Mutating a nanobody against a helix-turn-helix transcriptional regulator

The target was a helix-turn-helix transcriptional regulator from the Terrabacteria group, or possibly one domain of it.

Target sequence: MHYGQVIKAKRQAQSLSSQKLADILGINRSALCLYETGKRNVSKNHAKIMENYINGRYDIAIRDMLLSNLRKKYEHLTGRKGLEFWE

Starting nanobody, numbered sequentially: QVQLVESGGGLVQAGGSLRLSCAASGRISSDAIMGWFRQAPGKEREFVAVVILLIDRTDYAHSVKGRFTISRDNAKNTVYLQMNSLKPEDTAVYYCAVINYGGGGGFKTYWGQGTQVTVSS

Predicted complex (target, then binder):
């Protein structure tokens, strides 16, 4: 399996857009897209970030961020507080 | 950008039912929240119902629980509001809303133009 294919498959399984994953990892969206398609070799600096992502180093932070963002969106949209999404 | 078009409003007798539809055009992220709001004359816009797409979870204003049901059709980017046991106090303009990821760490809320629901006694 191509390295970029593994990244894209995991991102899609986590329901993340390419822009959202790029924001989380602190890399440019266009670079992430090129890495995922294999059109660009992953830079040495970005290779560590990608390996950490694949290995699950960001998984808890990603889940916490997604739940926090859902709570913020819910509160912003509804004006209501205190919705617990997961235990 | 996202555009929202509501339909299904109208005039109905108290105790009756209506089904509202909201068709979204454009890209809706998987972590979006879609919902319904309403505004009666002289009142502020108020929350009615939401669906949280990522976890498929719904929530309702207390005044409509048990009478209204929000649902969605993912294939069509469409959300529905089934309104049963309608009361005159449900009379309002009903707005569809989507809160989506706006990039740059912010969120953006999109609103439809609204559909009138009038419940006669």
């Amino acid at each position: 399996m191509h390295y970029g294919q593994v990244i894209k498959a995991k991102r899609q399984a986590q329901s993340l857009s390419s822009q959202k994953l790029a924001d989380i990892l602190g890399i440019n969206r266009s670079a992430l897209c090129l890495y995922e398609t294999g059109k660009r070799n992953v830079s040495k600096n970005h290779a560590k970030i990608m390996e950490n992502y694949i290995n699950g180093r960001y998984d808890i932070a990603i889940r916490d961020m997604l739940l926090s963002n859902l709570r913020k969106k819910y509160e912003h949209l509804t004006g209501r507080k205190g919705l617990e999404f997961w235990e | 950008q996202v555009q929202l078009v509501e339909s299904g409003g109208g005039l109905v007798q108290a105790g009756g039912s209506l089904r509202l539809s909201c068709a979204a055009s454009g890209r809706i992220s998987s972590d979006a929240i879609m919902g319904w709001f309403r505004q009666a004359p002289g009142k502020e816009r108020e929350f009615v119902a939401v669906v949280i797409l990522l976890i498929d979870r719904t929530d309702y204003a207390h005044s409509v629980k048990g009478r209204f049901t929000i649902s969605r059709d993912n294939a069509k980017n469409t959300v529905y509001l089934q309104m049963n046991s309608l009361k005159p106090e449900d009379t309002a303009v009903y707005y569809c809303a989507v809160i989506n990821y706006g990039g740059g760490g912010g969120f953006k809320t999109y609103w439809g133009q609204g559909t009138q629901v009038t419940v006669s006694s």

All structures and outcomes were computed, and none was measured in an assay.

The first mutant was p.Arg57Ile + p.Phe107Gln. Binder Arg57 in CDR2 had grazed target Phe85, and Phe107 in CDR3 had rested against target Lys72 and Lys73. The mutant showed poorer predicted binding. It could not be placed reliably, leaving the cause open.

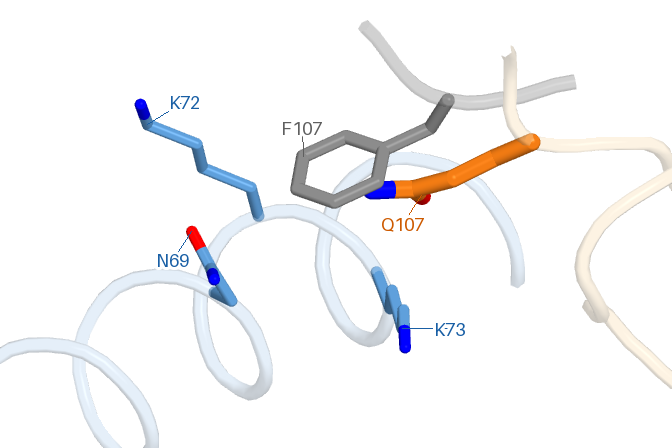
Binder p.Phe107Gln near target Lys72 and Lys73, with the old side chain gray, the new one orange and target residues blue. In every panel, a dashed line is a polar contact in that particular model; the text goes by what most predictions agree on, which may be fewer bonds.

Next, p.Arg57Lys alone changed the side chain beside target Phe85. The modelled interaction was about as strong as before, and the starting design remained the reference. Lysine kept the charge and the same glancing contact.

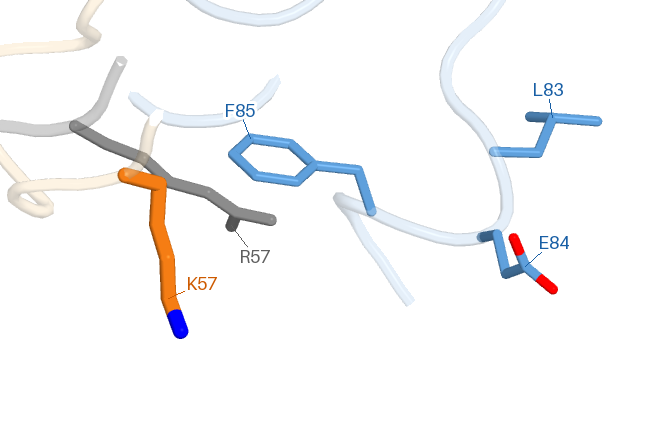
Binder p.Arg57Lys near target Leu83, Glu84 and Phe85.

In CDR3, p.Tyr101Asp replaced a tyrosine that brushed target Lys20. The mutant ranked above the reference in predicted binding and replaced it. The aspartate formed a salt bridge with target Lys73, suggesting that this basic patch suited a carboxylate.

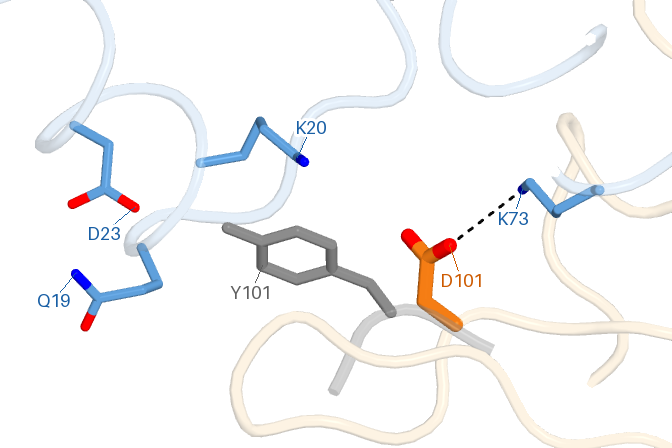
Binder p.Tyr101Asp near target Lys20 and Lys73.

In p.Asp31Trp + p.Asn100Glu + p.Gly102Thr + p.Gly103Ala, only CDR1 Asp31 had held steady contacts, a salt bridge and a backbone hydrogen bond to target Lys73. Predicted binding improved, and all four mutations were carried forward. Trp31 kept the backbone bond, hydrogen-bonded to the target's Ser15 backbone and lay against its Leu16, Lys20, Met65, Leu66 and Asn69. Burying the indole plausibly helped, though the CDR3 changes, still without steady contacts, could have contributed.

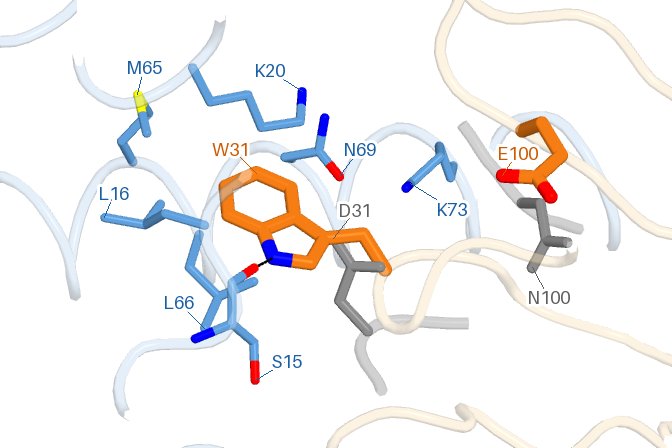
Binder p.Asp31Trp + p.Asn100Glu with target Ser15, Lys20, Leu66 and Lys73.

Then came p.Trp31Phe + p.Ile33Val + p.Phe107Trp + p.Thr109Ala. Besides the indole site, it involved Ile33, against target Lys73, Tyr74 and Leu77, and Phe107 and Thr109, both beside target His76. The computed interaction was severely undermined. Phe31 lacked the bond to target Ser15, Val33 lost target Tyr74, Trp107 lost target Lys72, and Ala109 made no steady contact. These losses may have added up.

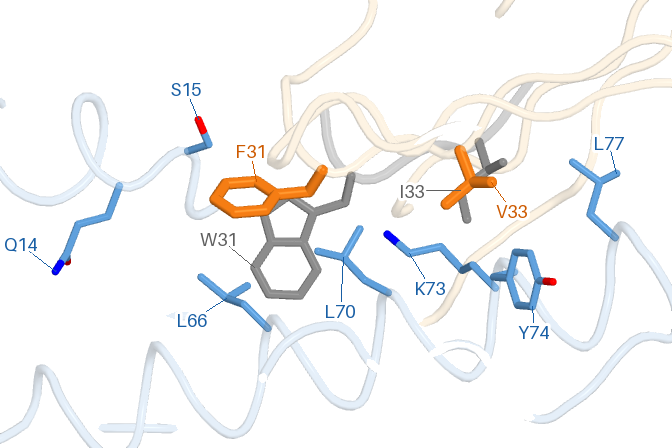
Binder p.Trp31Phe + p.Ile33Val with target Ser15, Leu66, Lys73 and Leu77.

The mutant p.Ser30Lys + p.Arg57Lys + p.Asp59Asn + p.Phe107Ile altered residues touching, respectively, the target's Ser15, Phe85, Tyr74 and Arg80, and Lys72, Lys73 and His76. It was predicted to rank far below the reference. In CDR2, Asn59 hydrogen-bonded to target Tyr74 and Arg80 but lacked the aspartate's salt bridge to the latter. That may have mattered, although Ile107 also lost target Lys72 and binder Trp31 shed contacts.

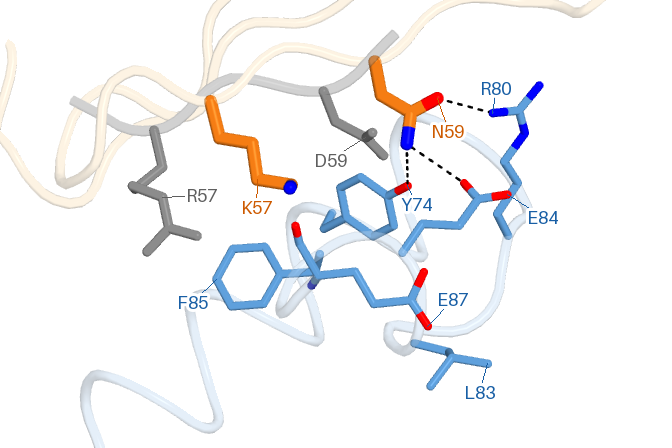
Binder p.Arg57Lys + p.Asp59Asn with target Tyr74, Arg80, Phe85 and Glu87.

Neither CDR1 residue changed in p.Ser29Asp + p.Met34Ala had touched the target steadily. The mutant showed much poorer predicted binding. The new residues made no steady contact either, but binder Trp31 lost its hold on target Lys20, Asn69 and Lys73. Met34 usually points into a nanobody's core, so shortening it may have unsettled the loop.

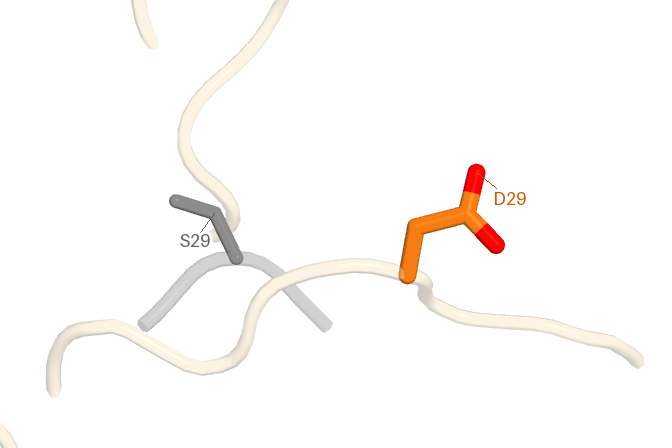
Binder p.Ser29Asp, with the old binder laid onto the new pose.

In p.Phe107Leu + p.Thr109Asn, the ring had covered target Lys72, Lys73 and His76, and the threonine had skimmed target His76 and Leu77. The modelled interaction weakened. Both replacements kept the same partners, so the contacts did not explain the loss.

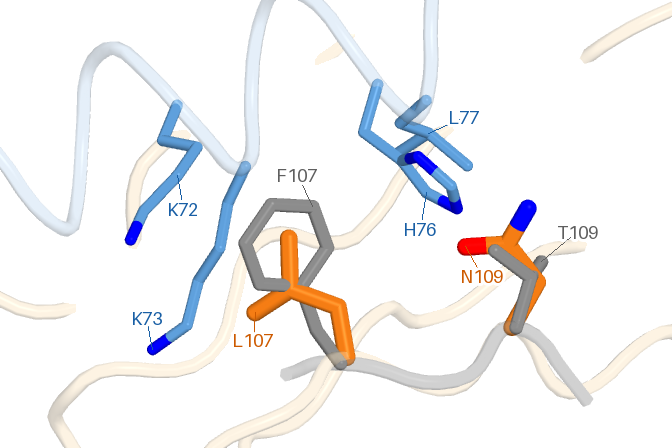
Binder p.Phe107Leu + p.Thr109Asn with target Lys72, Lys73, His76 and Leu77.

Before p.Ile52Thr + p.Asp101Ser, CDR2 Ile52 had nestled against target Leu70, Phe85 and Trp86, while Asp101 paired with target Lys20 and Lys73 and hydrogen-bonded to Asn69. Predicted binding fell far below the reference. Thr52 retained only target Phe85, and Ser101 hydrogen-bonded to target Ser15. Lost hydrophobic contact, lost charge pairing or both could have been responsible.

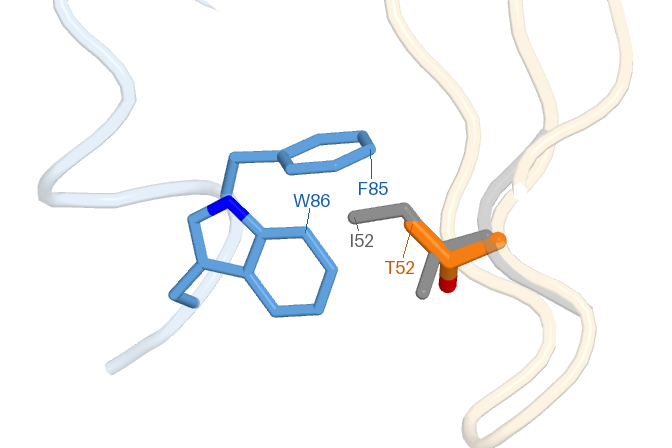
Binder p.Ile52Thr near target Phe85 and Trp86, with the old binder laid onto the new pose.

The pair p.Ala32Tyr + p.Ile99Arg replaced a CDR1 alanine grazing target Lys73 and a CDR3 isoleucine seated on target Lys73, His76 and Leu77. Computed binding was much poorer, and no reliable pose emerged. Crowding, or positive charge beside the target lysine, was a plausible cause.

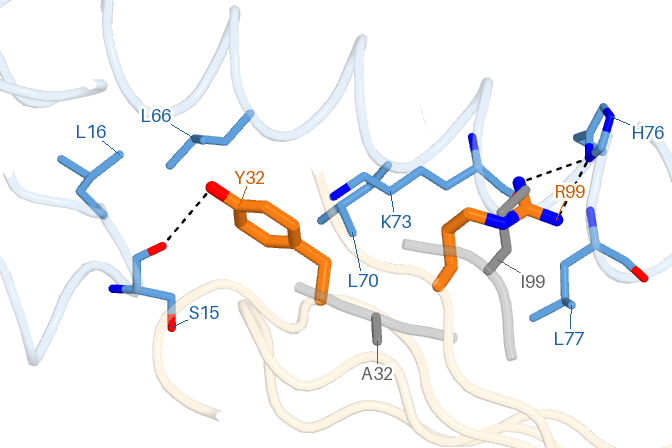
Binder p.Ala32Tyr + p.Ile99Arg with target Leu70, Lys73, His76 and Leu77.

In p.Ser30Gly + p.Leu54Pro + p.Arg57Gly + p.Phe107Asn, the old residues had met the target at Ser15, Leu66, Phe85 and the surface around Lys73, respectively. Once these mutations were made, the predicted interaction was undermined. The replacements made glancing contacts at most and binder Trp31 shifted, suggesting a distributed loss of packing.

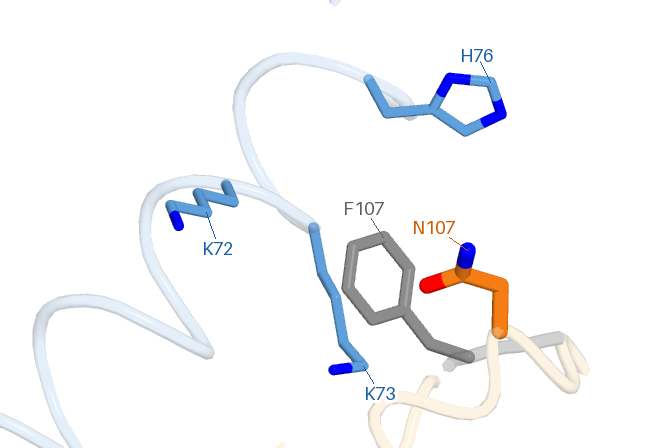
Binder p.Phe107Asn near target Lys72, Lys73 and His76.

On its own, p.Ala32Gly trimmed a residue in light contact with target Lys73. The mutant ranked below the reference in predicted binding. Gly32 had no steady contact, and binder Trp31 exchanged target Leu16, Lys20 and Asn69 for Leu70. A more flexible loop may have let the indole move without compensation.

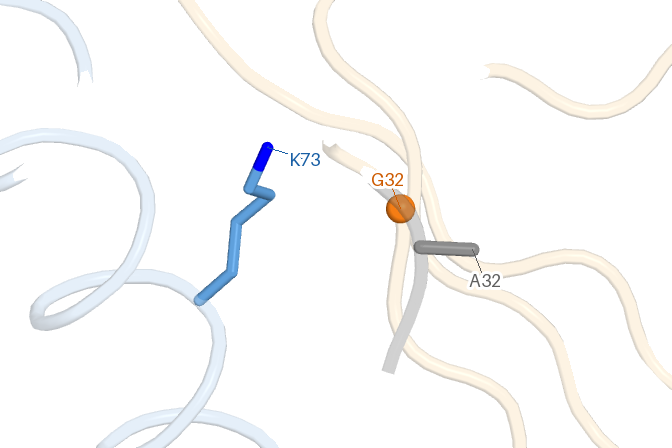
Binder p.Ala32Gly near target Lys73.

The mutant p.Ser29Asp + p.Ala32Gly combined that trimming with a change to a serine lacking steady contacts. It showed better predicted binding and became the reference. Asp29 lay against target Lys20 and formed a salt bridge with it, Gly32 grazed target Lys73, and Trp31 gained the target's Gln14 backbone and Leu70 while leaving Leu16 and Asn69. Each mutation had appeared in a poorer mutant, so glycine perhaps let the loop bring the aspartate within reach of the lysine.

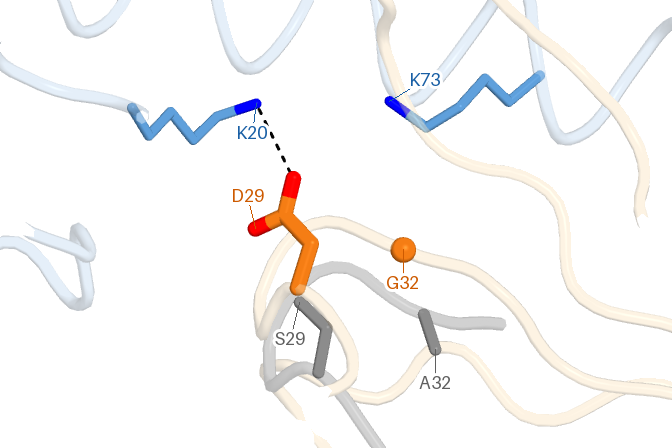
Binder p.Ser29Asp + p.Ala32Gly with target Lys20 and Lys73.

Next was p.Ile52Val + p.Leu54Phe + p.Arg57Glu + p.Phe107Leu. Ile52 had contacted target Leu70 and Trp86, and Phe107 its usual patch, while binder Leu54 and Arg57 were peripheral. The modelled interaction weakened. Phe54 had no steady partner, yet Val52 added target Tyr74, Glu57 rested on target Leu83 and Phe85, and Leu107 kept the ring's partners. The contacts offered no clear explanation.

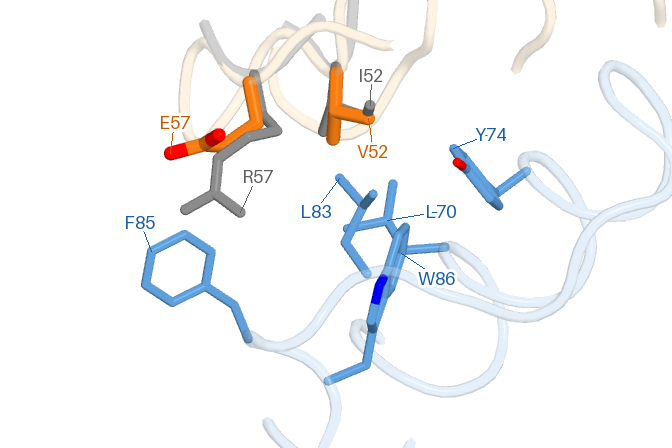
Binder p.Ile52Val + p.Arg57Glu with target Leu70, Tyr74, Phe85 and Trp86.

With p.Asp29Asn, an amide replaced the carboxylate paired with target Lys20. The mutant was predicted to rank far below the reference. Asn29 merely brushed target Ser15. Because the side chains are nearly the same size, charge was probably what counted in this version of the loop.

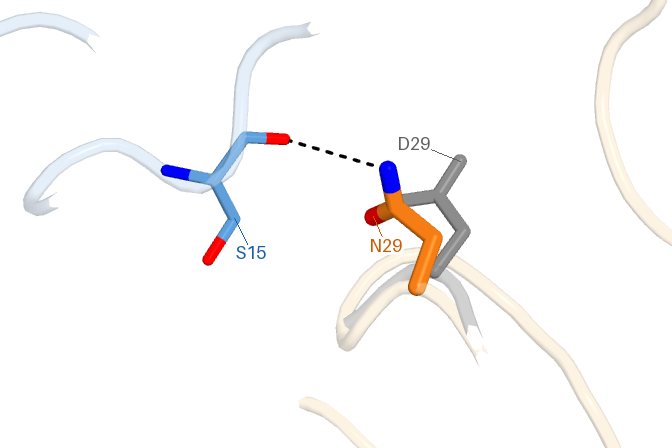
Binder p.Asp29Asn near target Ser15, with the old binder laid onto the new pose.

The reversion p.Asp101Tyr changed the residue bridging target Lys20 and Lys73. It showed much poorer predicted binding and gave no trustworthy pose. This agreed with the earlier tyrosine and serine results in suggesting a preference for negative charge here.

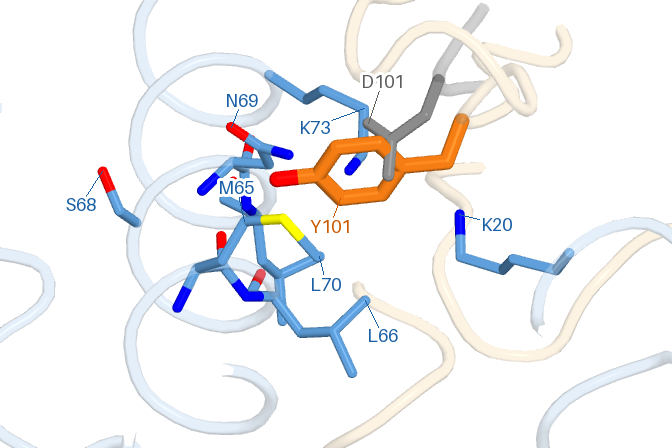
Binder p.Asp101Tyr laid onto the earlier design's pose, near target Lys20, Asn69 and Lys73.

In p.Trp31Asp + p.Ile99Ala, the indole had spanned target Ser15, Lys20, Leu66, Leu67 and Leu70, and the isoleucine target Lys73, His76 and Leu77. The computed interaction was greatly weakened. Asp31 formed a salt bridge with target Lys20 but lost the indole's packing, and Ala99 no longer reached target His76. The new charge pair apparently could not repay the lost nonpolar contact.

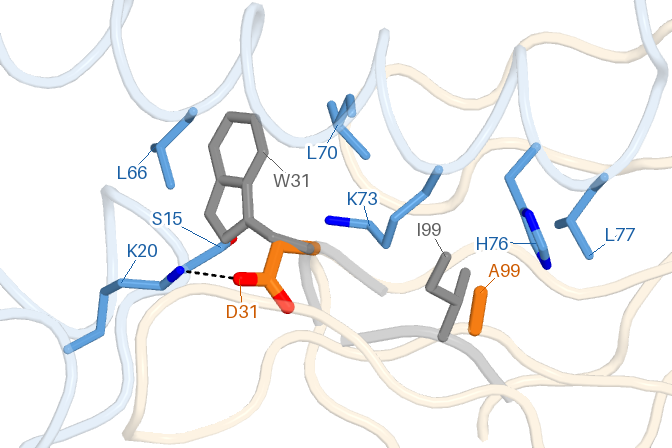
Binder p.Trp31Asp + p.Ile99Ala with target Lys20, Leu66, Lys73 and His76.

The mutation p.Ser30Thr added a methyl group to a residue skimming target Ser15. Predicted binding ranked alongside the reference, which was retained. Thr30 sat more closely against that serine, while binder Phe47 lost target Arg80, with no evident net benefit.

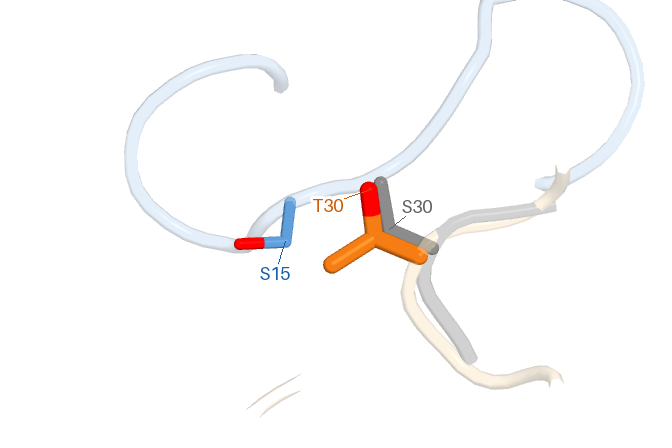
Binder p.Ser30Thr near target Ser15.

The best design carried p.Ser29Asp + p.Asp31Trp + p.Ala32Gly + p.Asn100Glu + p.Tyr101Asp + p.Gly102Thr + p.Gly103Ala. Its predicted binding was far better than at the start, with moderate confidence in the modelled interface.

Final sequence: QVQLVESGGGLVQAGGSLRLSCAASGRIDSWGIMGWFRQAPGKEREFVAVVILLIDRTDYAHSVKGRFTISRDNAKNTVYLQMNSLKPEDTAVYYCAVIEDTAGGGFKTYWGQGTQVTVSS

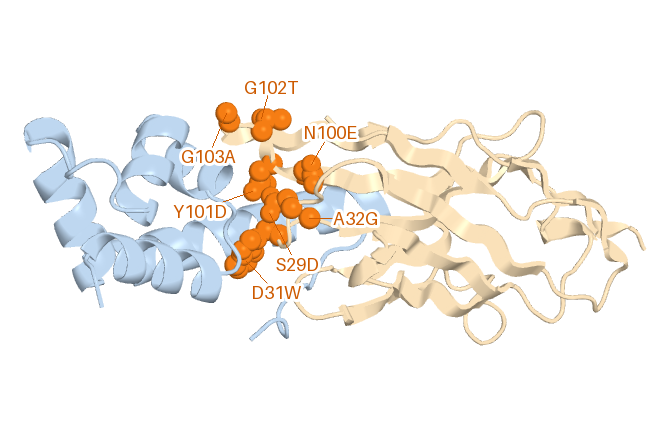
The final complex, with the target pale blue, the binder pale orange and side chains differing from the start as orange spheres.

Overall, the predictions favored carboxylates at binder positions 29 and 101, facing target Lys20 and, for 101, Lys73. Single mutations supported both, though Asp29 helped only alongside Gly32, which was harmful alone. They also favored designs with tryptophan at binder position 31, between the target's Ser15 loop and its helical Leu66, Leu67 and Leu70.

The favored interface kept hydrophobic binder residues Ile33, Val50, Ile99 and Phe107, with framework Phe37 and Phe47, along target Leu70 to Thr78. Binder Ile52 and Ile55 met target Trp86, and an acidic Asp59 engaged target Tyr74 and Arg80. Evidence for these and Trp31 came from contacts or combined mutations. Binder positions 30 and 57 tolerated conservative changes. The predictions argued against neutralizing the interface aspartates and, less directly, against shrinking binder Trp31, Met34 or the tested isoleucines, replacing Phe107, or combining bulk at position 32 with positive charge at 99.